Biochemist: How does a nanobody grip a surface crowded with acidic side chains and offering only a small hydrophobic patch? That is the problem posed by this site on an ArnR1-like winged helix-turn-helix domain-containing protein from Methanosarcinales.

The target sequence: MRDLIITSNRNYNGDILRKDRSRWEIVQDLLKVTKEEKKVKKTRIMQGAYLDWRNFQRYFVFLLEEGLIENCDSNCYEITKRGEELIRRLDQVDEILNRKV

The starting nanobody: QVQLQESGGGLVQPGGSLRLSCAASGTTRPLKIYGWYRQAPGKERELVASIYSSGRLKYAESVEGRFTISRDNVKNTLYLQMNSLKPEDTAMYYCRDDLTDSWGQGTQVTVSS

Co-folded model of the target and the binder:
């Protein structure tokens, strides 16, 4: 059985990045990090989804504007019901398109 | 670097009104995602209201129906209209740019008879 080898590219500040994802995969990763960590700091969401700061800022604006996440107390964010629904729908699409059936 | 300056705080009687302003400088771009936060003595800083570039609004439950957040993109200014003020609204009020994590210095609101 062949092992899955996961590699990462480091950039500018030594951060681990993943550059081979579609926009939907990036949104899915961001929402899952936010859901799992509850009341999570912005930098934690960025790091957990393996994004650099510039790409993260664009997705972060999108997530807030669409009401997929929302700010809570100072310096924290959490997933909304709308965000959880999007995770479910993206997981269904992922099962169809990326499942090794 | 965005610089934020709050104003409009003061001493007011219960049931009174105040309008806070937050002037943003150091940028020519429209305000995108901003919020008002407050911190009462001995408490943690809490969210009061947020406004998004789409026009979406969010209010803390404790202020809903009494406070109104708005903005003027021409003046790069964020506002908080506070009506029916209560002693529990006494706090230092801050505006924040959620994109850059920039905070203002705060303006004191004191509601006392």
């Amino acid at each position: 059985m062949r092992d899955l080898i996961i590699t990462s590219n480091r950039n500018y500040n030594g951060d681990i990045l993943r550059k081979d994802r579609s926009r939907w995969e990036i949104v899915q990763d961001l929402l899952k990090v936010t859901k799992e960590e509850k009341k999570v700091k912005k930098t934690r969401i960025m790091q957990g989804a393996y994004l650099d700061w510039r790409n993260f800022q664009r997705y972060f604006v999108f997530l807030l504007e669409e009401g997929l996440i929302e700010n809570c107390d100072s310096n924290c964010y959490e997933i909304t019901k709308r965000g959880e629904e999007l995770i479910r729908r993206l997981d269904q699409v992922d099962e169809i398109l990326n499942r090794k059936v | 670097q965005v610089q934020l300056q709050e104003s409009g705080g003061g001493l007011v009687q219960p049931g009174g009104s105040l309008r806070l302003s937050c002037a943003a400088s150091g940028t020519t771009r429209p305000l995108k995602i901003y919020g008002w936060y407050r911190q009462a003595p001995g408490k943690e800083r809490e969210l009061v209201a947020s406004i998004y570039s789409s026009g979406r609004l969010k209010y803390a439950e404790s202020v809903e129906g009494r406070f109104t957040i708005s903005r003027d993109n021409v003046k790069n200014t964020l506002y908080l209209q506070m009506n029916s003020l209560k002693p529990e609204d006494t706090a230092m009020y801050y505006c924040r740019d959620d994109l850059t994590d920039s905070w203002g210095q705060g303006t004191q609101v004191t509601v006392s008879s």

Structural biologist: All structures and outcomes here are computed predictions, untested by experiment. Numbering runs sequentially along each chain, without an antibody scheme. The site spans the target's helical Val61 to Glu66, loop residues Gly67 and Ser74, and strands carrying Glu70, Asn71 and Glu78. Every replacement is in the binder and is made on the running best, initially the starting design.

Biochemist: The first step is D98F, in CDR3, where Asp98 grazes the target's Asn71. What is the expected outcome?

Structural biologist: Binding is likely impaired. The model cannot place the variant reliably, perhaps because a bulky, nonpolar ring suits that polar neighbour poorly.

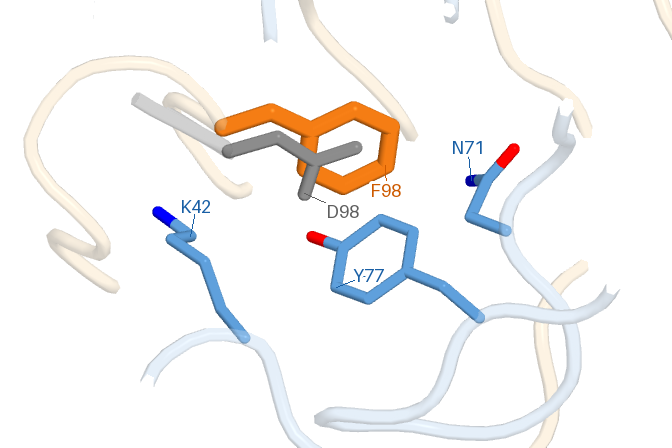
D98F laid onto the earlier pose near Lys42, Asn71 and Tyr77, with the old side chain gray, the new orange and target residues blue. Dashes in these pictures mark polar contacts in a single prediction; the text goes by what most predictions agree on, which may be fewer bonds.

Biochemist: K58R/D98F also changes CDR2's Lys58, which pairs with the target's Glu70 and hydrogen-bonds to the Asn71 backbone. Does it compromise binding?

Structural biologist: Yes, as predicted here. The pose is uncertain, as with Phe98 alone, so we learn little about arginine.

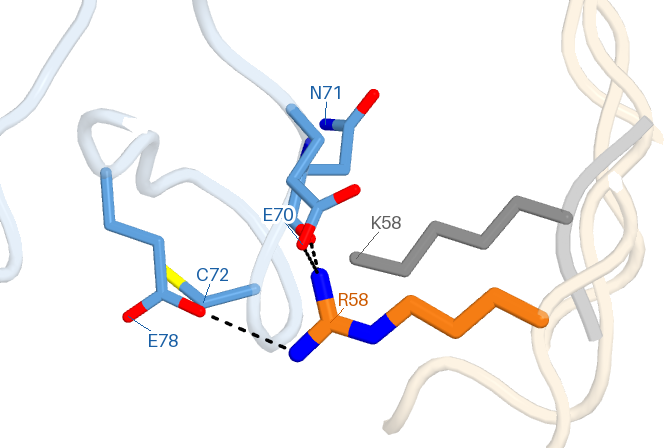
K58R near the target's Glu70, Asn71 and Glu78.

Biochemist: Is D98G, removing the side chain beside Asn71, worse than the running best?

Structural biologist: Yes, predicted worse, with no dependable pose. Simply deleting the acid apparently doesn't help, and glycine may loosen the loop.

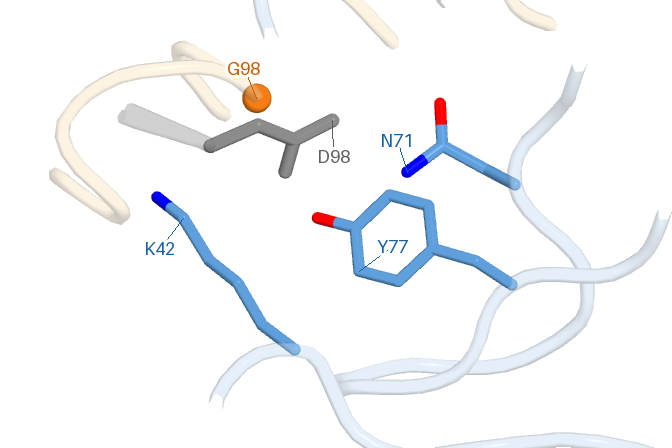
D98G near the target's Lys42, Asn71 and Tyr77.

Biochemist: S50R/D98G also replaces CDR2's Ser50, a hydrogen-bond partner of the target's Asn71. What do you expect?

Structural biologist: Likely weaker binding. No convincing complex emerges, so Arg50 does not rescue Gly98.

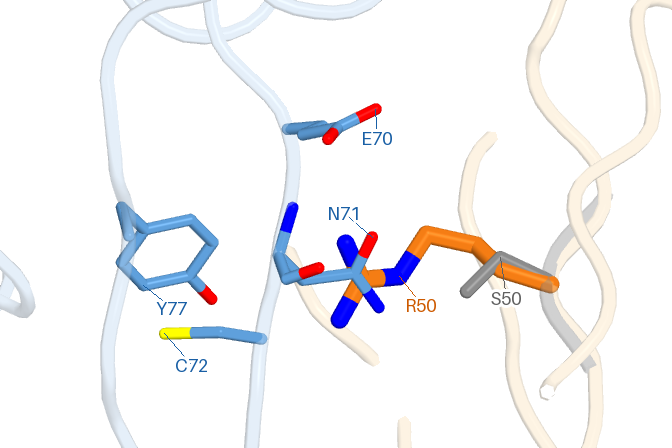
S50R laid onto the earlier pose near the target's Glu70, Asn71 and Cys72.

Biochemist: In Y52R/L99F, CDR2's Tyr52 hydrogen-bonds to the target's Asn71, and CDR3's Leu99 rests on Val61. Does binding suffer?

Structural biologist: It is predicted to. The placement is unreliable, and neither replacement can be singled out.

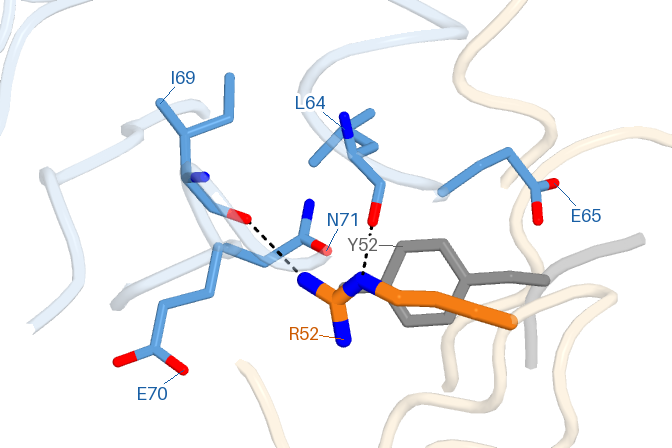
Y52R near the target's Leu64, Glu65 and Asn71.

Biochemist: I33W/K58G changes CDR1's Ile33, which lies against the target's Leu64, and Lys58, the partner of Glu70. Is it worse?

Structural biologist: Yes, predicted worse, without a settled pose. Tryptophan's bulk or the missing salt bridge could be responsible. The starting design remains the running best.

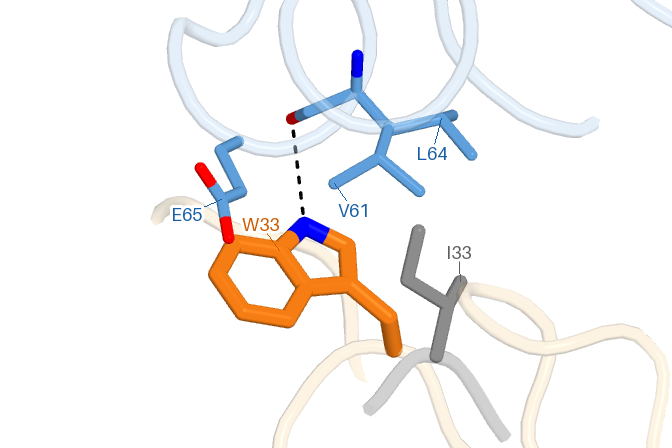
I33W near the target's Val61, Leu64 and Glu65.

Biochemist: I33Y/Y52H replaces Ile33, on Leu64, and Tyr52, bonded to Asn71. What is the expectation?

Structural biologist: Likely much improved, and it becomes the running best. Tyr33 packs against Leu64 and Glu70 and hydrogen-bonds to the Asn71 backbone. His52 bonds to the backbone of Leu64 and Glu65 and sits against Gly67. The binder's Tyr37 and Ser50 give up their bonds to Asn71, while its Arg96 reaches Ser74. The pair plausibly gains by engaging exposed main chain.

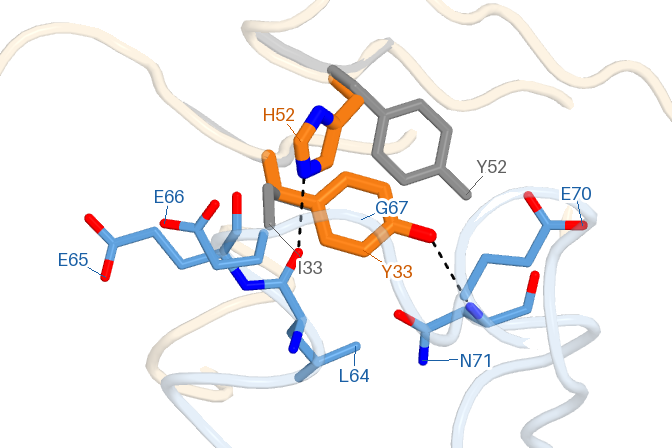
I33Y/Y52H, with the old binder laid onto the new pose, near the target's Leu64, Glu65, Gly67 and Asn71.

Biochemist: Asp98 now packs against Asn71. Does D98N compromise binding?

Structural biologist: No, it is predicted to strengthen it greatly, and is carried forward. Asn98 only brushes Leu64 and Asn71, while His52 adds a bond to the Gly67 backbone. Shedding a negative charge near an acidic surface, while keeping size and polarity, probably helps.

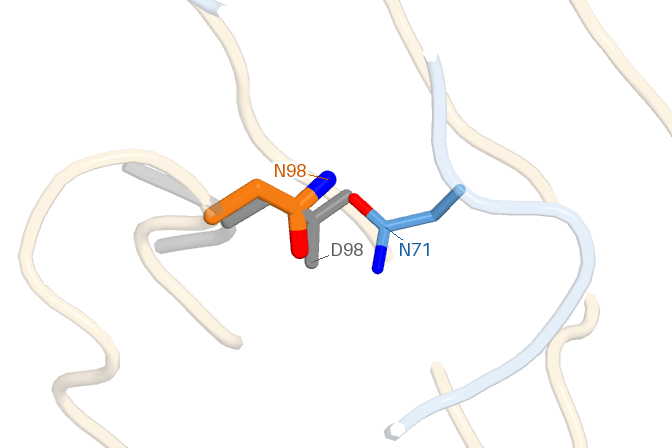
D98N beside the target's Asn71.

Biochemist: Y33I reverts the tyrosine that touches Leu64 and Glu70 and bonds to Asn71. Is that worse?

Structural biologist: Yes, predicted far worse. Isoleucine keeps only Leu64, and contacts gained elsewhere don't compensate. This isolates Tyr33, whose reach and hydroxyl seem important.

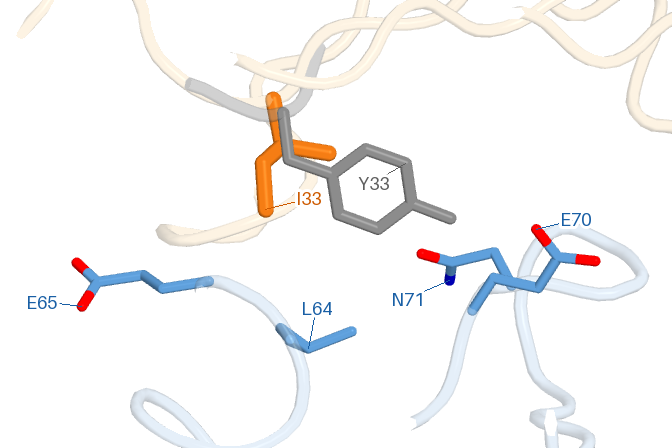
Y33I near the target's Leu64, Glu70 and Asn71.

Biochemist: CDR3's Arg96 lies against the target's Ser74 and bonds to its backbone. What should R96Y do?

Structural biologist: Likely impair binding severely. No trustworthy pose remains, suggesting that a ring cannot replace arginine's flexible, charged hydrogen-bond donor.

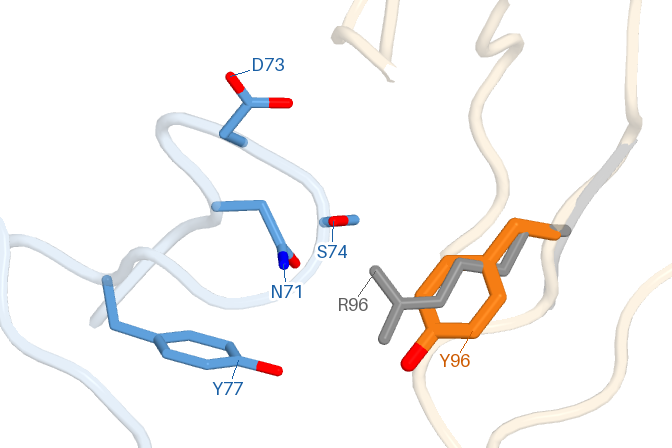
R96Y laid onto the earlier pose near the target's Asp73, Ser74 and Tyr77.

Biochemist: N98L/L99Y changes Asn98, lightly touching Leu64 and Asn71, and Leu99, now against Leu64 and Glu65. Is binding compromised?

Structural biologist: Yes, heavily, in the prediction. Leu98 packs against Asn71, Tyr99 keeps only Glu65, and His52 loses Gly67. Either replacement might disturb the fit along the helix.

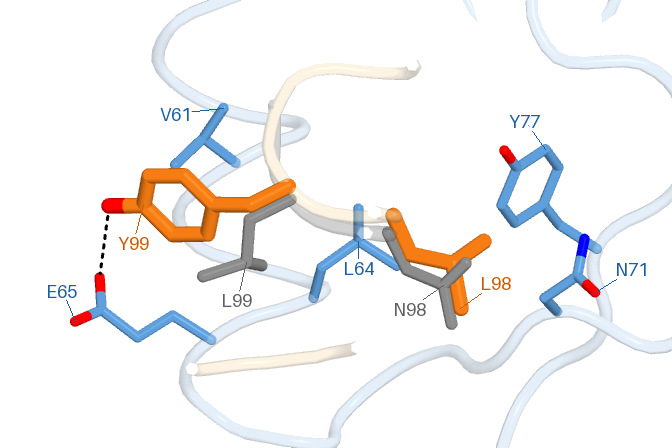
N98L/L99Y near the target's Val61, Leu64, Glu65 and Asn71.

Biochemist: Is R96D/L99Y worse, replacing Arg96 at Ser74 and Leu99 on the helix?

Structural biologist: Yes, predicted far worse, with no reliable placement. An acid near the target's Asp73 could be repelled, though Tyr99 may contribute too.

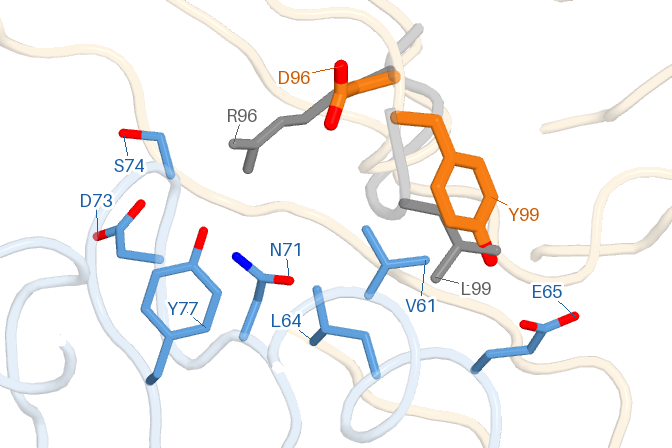
R96D/L99Y laid onto the earlier pose near the target's Leu64, Glu65, Asp73 and Ser74.

Biochemist: What about N98Y, at that light contact with Leu64 and Asn71?

Structural biologist: Binding is likely much impaired. Tyr98 packs against Asn71, but the binder's framework Leu47 loses its backbone bond to Asp73. The large ring may nudge the interface apart.

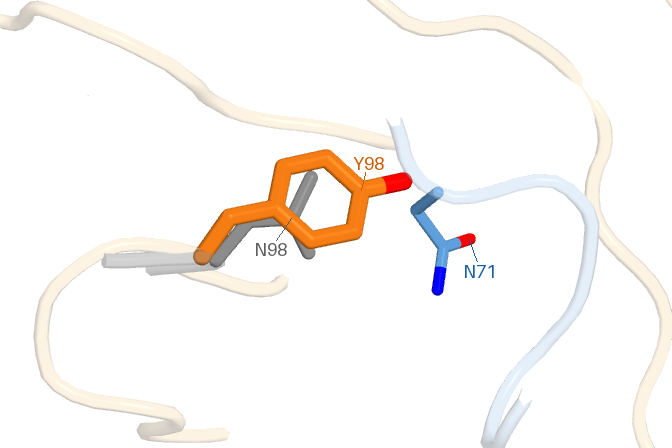
N98Y beside the target's Asn71.

Biochemist: K32T/L99M changes CDR1's Lys32, against Glu65, and Leu99, against Leu64 and Glu65. Does it hurt binding?

Structural biologist: No, predicted binding is about the same, so the running best stays. Thr32 keeps Glu65, Met99 adds Val61, and the binder's Asp101 pairs with the target's Lys42. The extra contacts bring no evident gain.

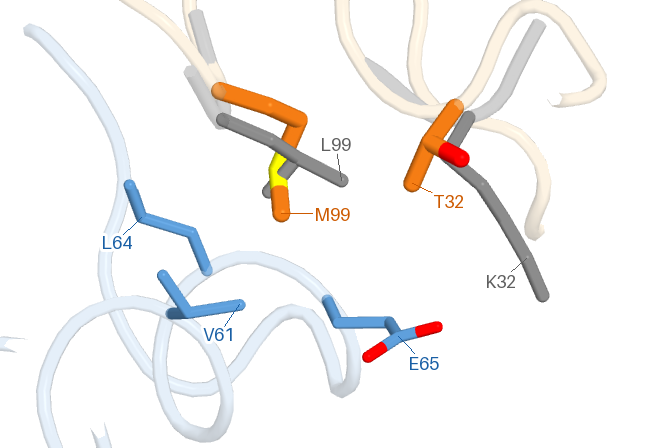
K32T/L99M near the target's Val61, Leu64 and Glu65.

Biochemist: Is R96L worse, with leucine replacing the partner of Ser74?

Structural biologist: Yes, predicted far worse. Leu96 makes no lasting target contact, and His52 loses its Gly67 bond. Hydrophobic bulk apparently cannot stand in for arginine's reach and charge.

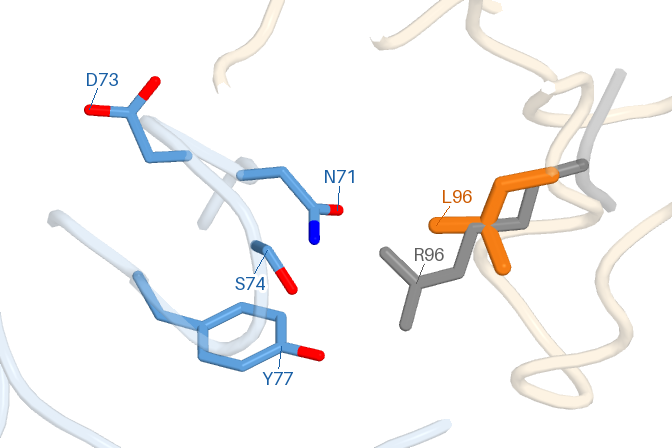
R96L near the target's Asp73, Ser74 and Tyr77.

Biochemist: H52S/R96Y replaces His52, bonded to the Leu64, Glu65 and Gly67 backbone, and Arg96, at Ser74. What is expected?

Structural biologist: Likely a large loss. The binder shifts: Ser52 merely touches Glu65, Tyr96 bonds to the target's Lys42, and Tyr33 loses its Asn71 backbone bond. R96Y already fares badly alone, so serine's share is unclear.

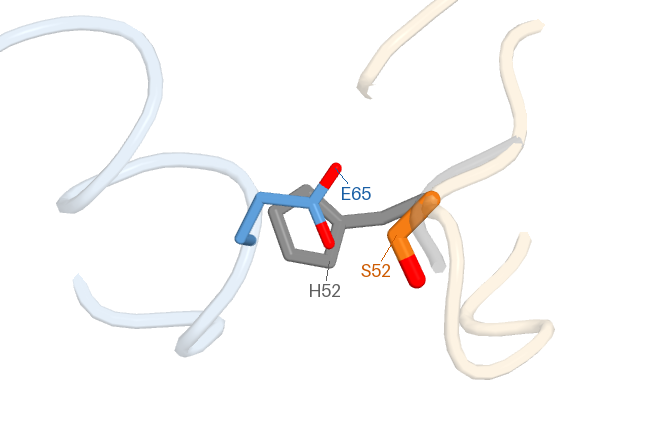
H52S near the target's Glu65, with the old binder laid onto the new pose.

Biochemist: In L31M/L99I, CDR1's Leu31 has no stable target contact, and Leu99 lies on Leu64 and Glu65. Is binding compromised?

Structural biologist: No, it is predicted to be stronger, making this the running best. Met31 also stays clear, while Ile99 adds Val61. Branching may suit that patch, but Met99 reached Val61 too, and nothing isolates either replacement.

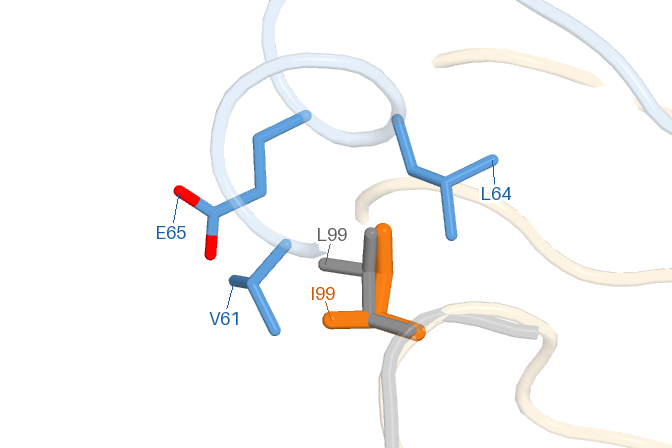
L99I near the target's Val61, Leu64 and Glu65.

Biochemist: Lys32 now only skims Glu65. Is K32S worse?

Structural biologist: No, they are predicted to be comparable, and Lys32 stays. Serine skims Glu65 too, so this charge seems dispensable.

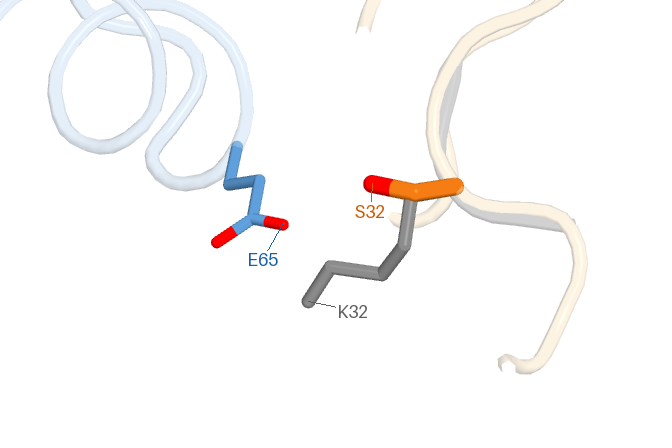
K32S beside the target's Glu65.

Biochemist: And the expected outcome of N98H, where Asn98 brushes Leu64 and Asn71?

Structural biologist: Likely comparable, so Asn98 stays. His98 packs against and hydrogen-bonds to Asn71, but the binder's Arg29 loses its salt bridge to Glu65, and Ile99 loses Val61. Gains and losses may cancel.

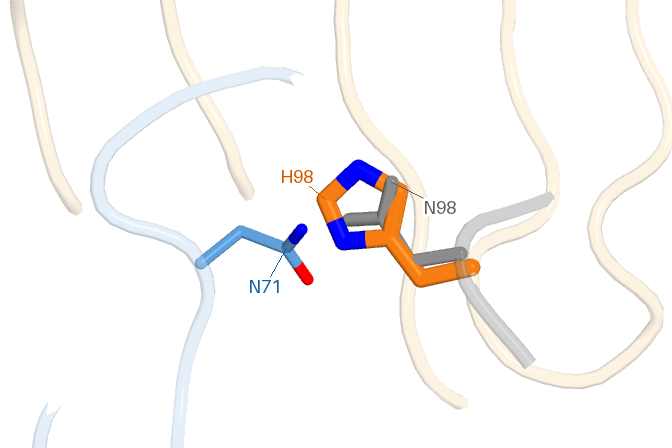
N98H beside the target's Asn71.

Biochemist: Which design is best overall?

Structural biologist: The one carrying L31M/I33Y/Y52H/D98N/L99I. It is predicted to bind far better than the start, with a confidently modelled interface.

Its sequence: QVQLQESGGGLVQPGGSLRLSCAASGTTRPMKYYGWYRQAPGKERELVASIHSSGRLKYAESVEGRFTISRDNVKNTLYLQMNSLKPEDTAMYYCRDNITDSWGQGTQVTVSS

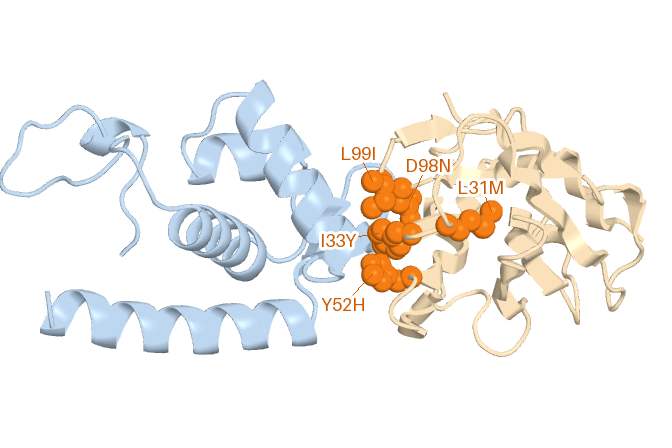
The whole final complex, target pale blue and binder pale orange, with side chains that differ from the start as orange spheres.

Biochemist: So what does this target want from a binder?

Structural biologist: The predictions favor side chains that hydrogen-bond to its backbone: Tyr33 to Asn71, Arg96 to Ser74, and His52 to Leu64, Glu65 and Gly67. Tyr33 and Arg96 have the clearest support, since His52 is never changed alone. Position 98 prefers a modest, neutral, polar residue, asparagine or histidine. Position 99 suits an aliphatic chain over Val61 and Leu64, while position 32 is tolerant.

Around these, the binder's Arg29 pairs with Glu65, Arg56 with Glu70, and Lys58 with Glu70 and Glu78. Its framework Tyr37, Leu47 and Trp103 cover the stretch from Cys72 to Ser74.

The predictions argue against giving up Tyr33 or Arg96, and against aspartate, glycine, phenylalanine or tyrosine at 98. Leucine at 98 and aromatics at 99 also look unfavorable, though they appear only alongside other replacements.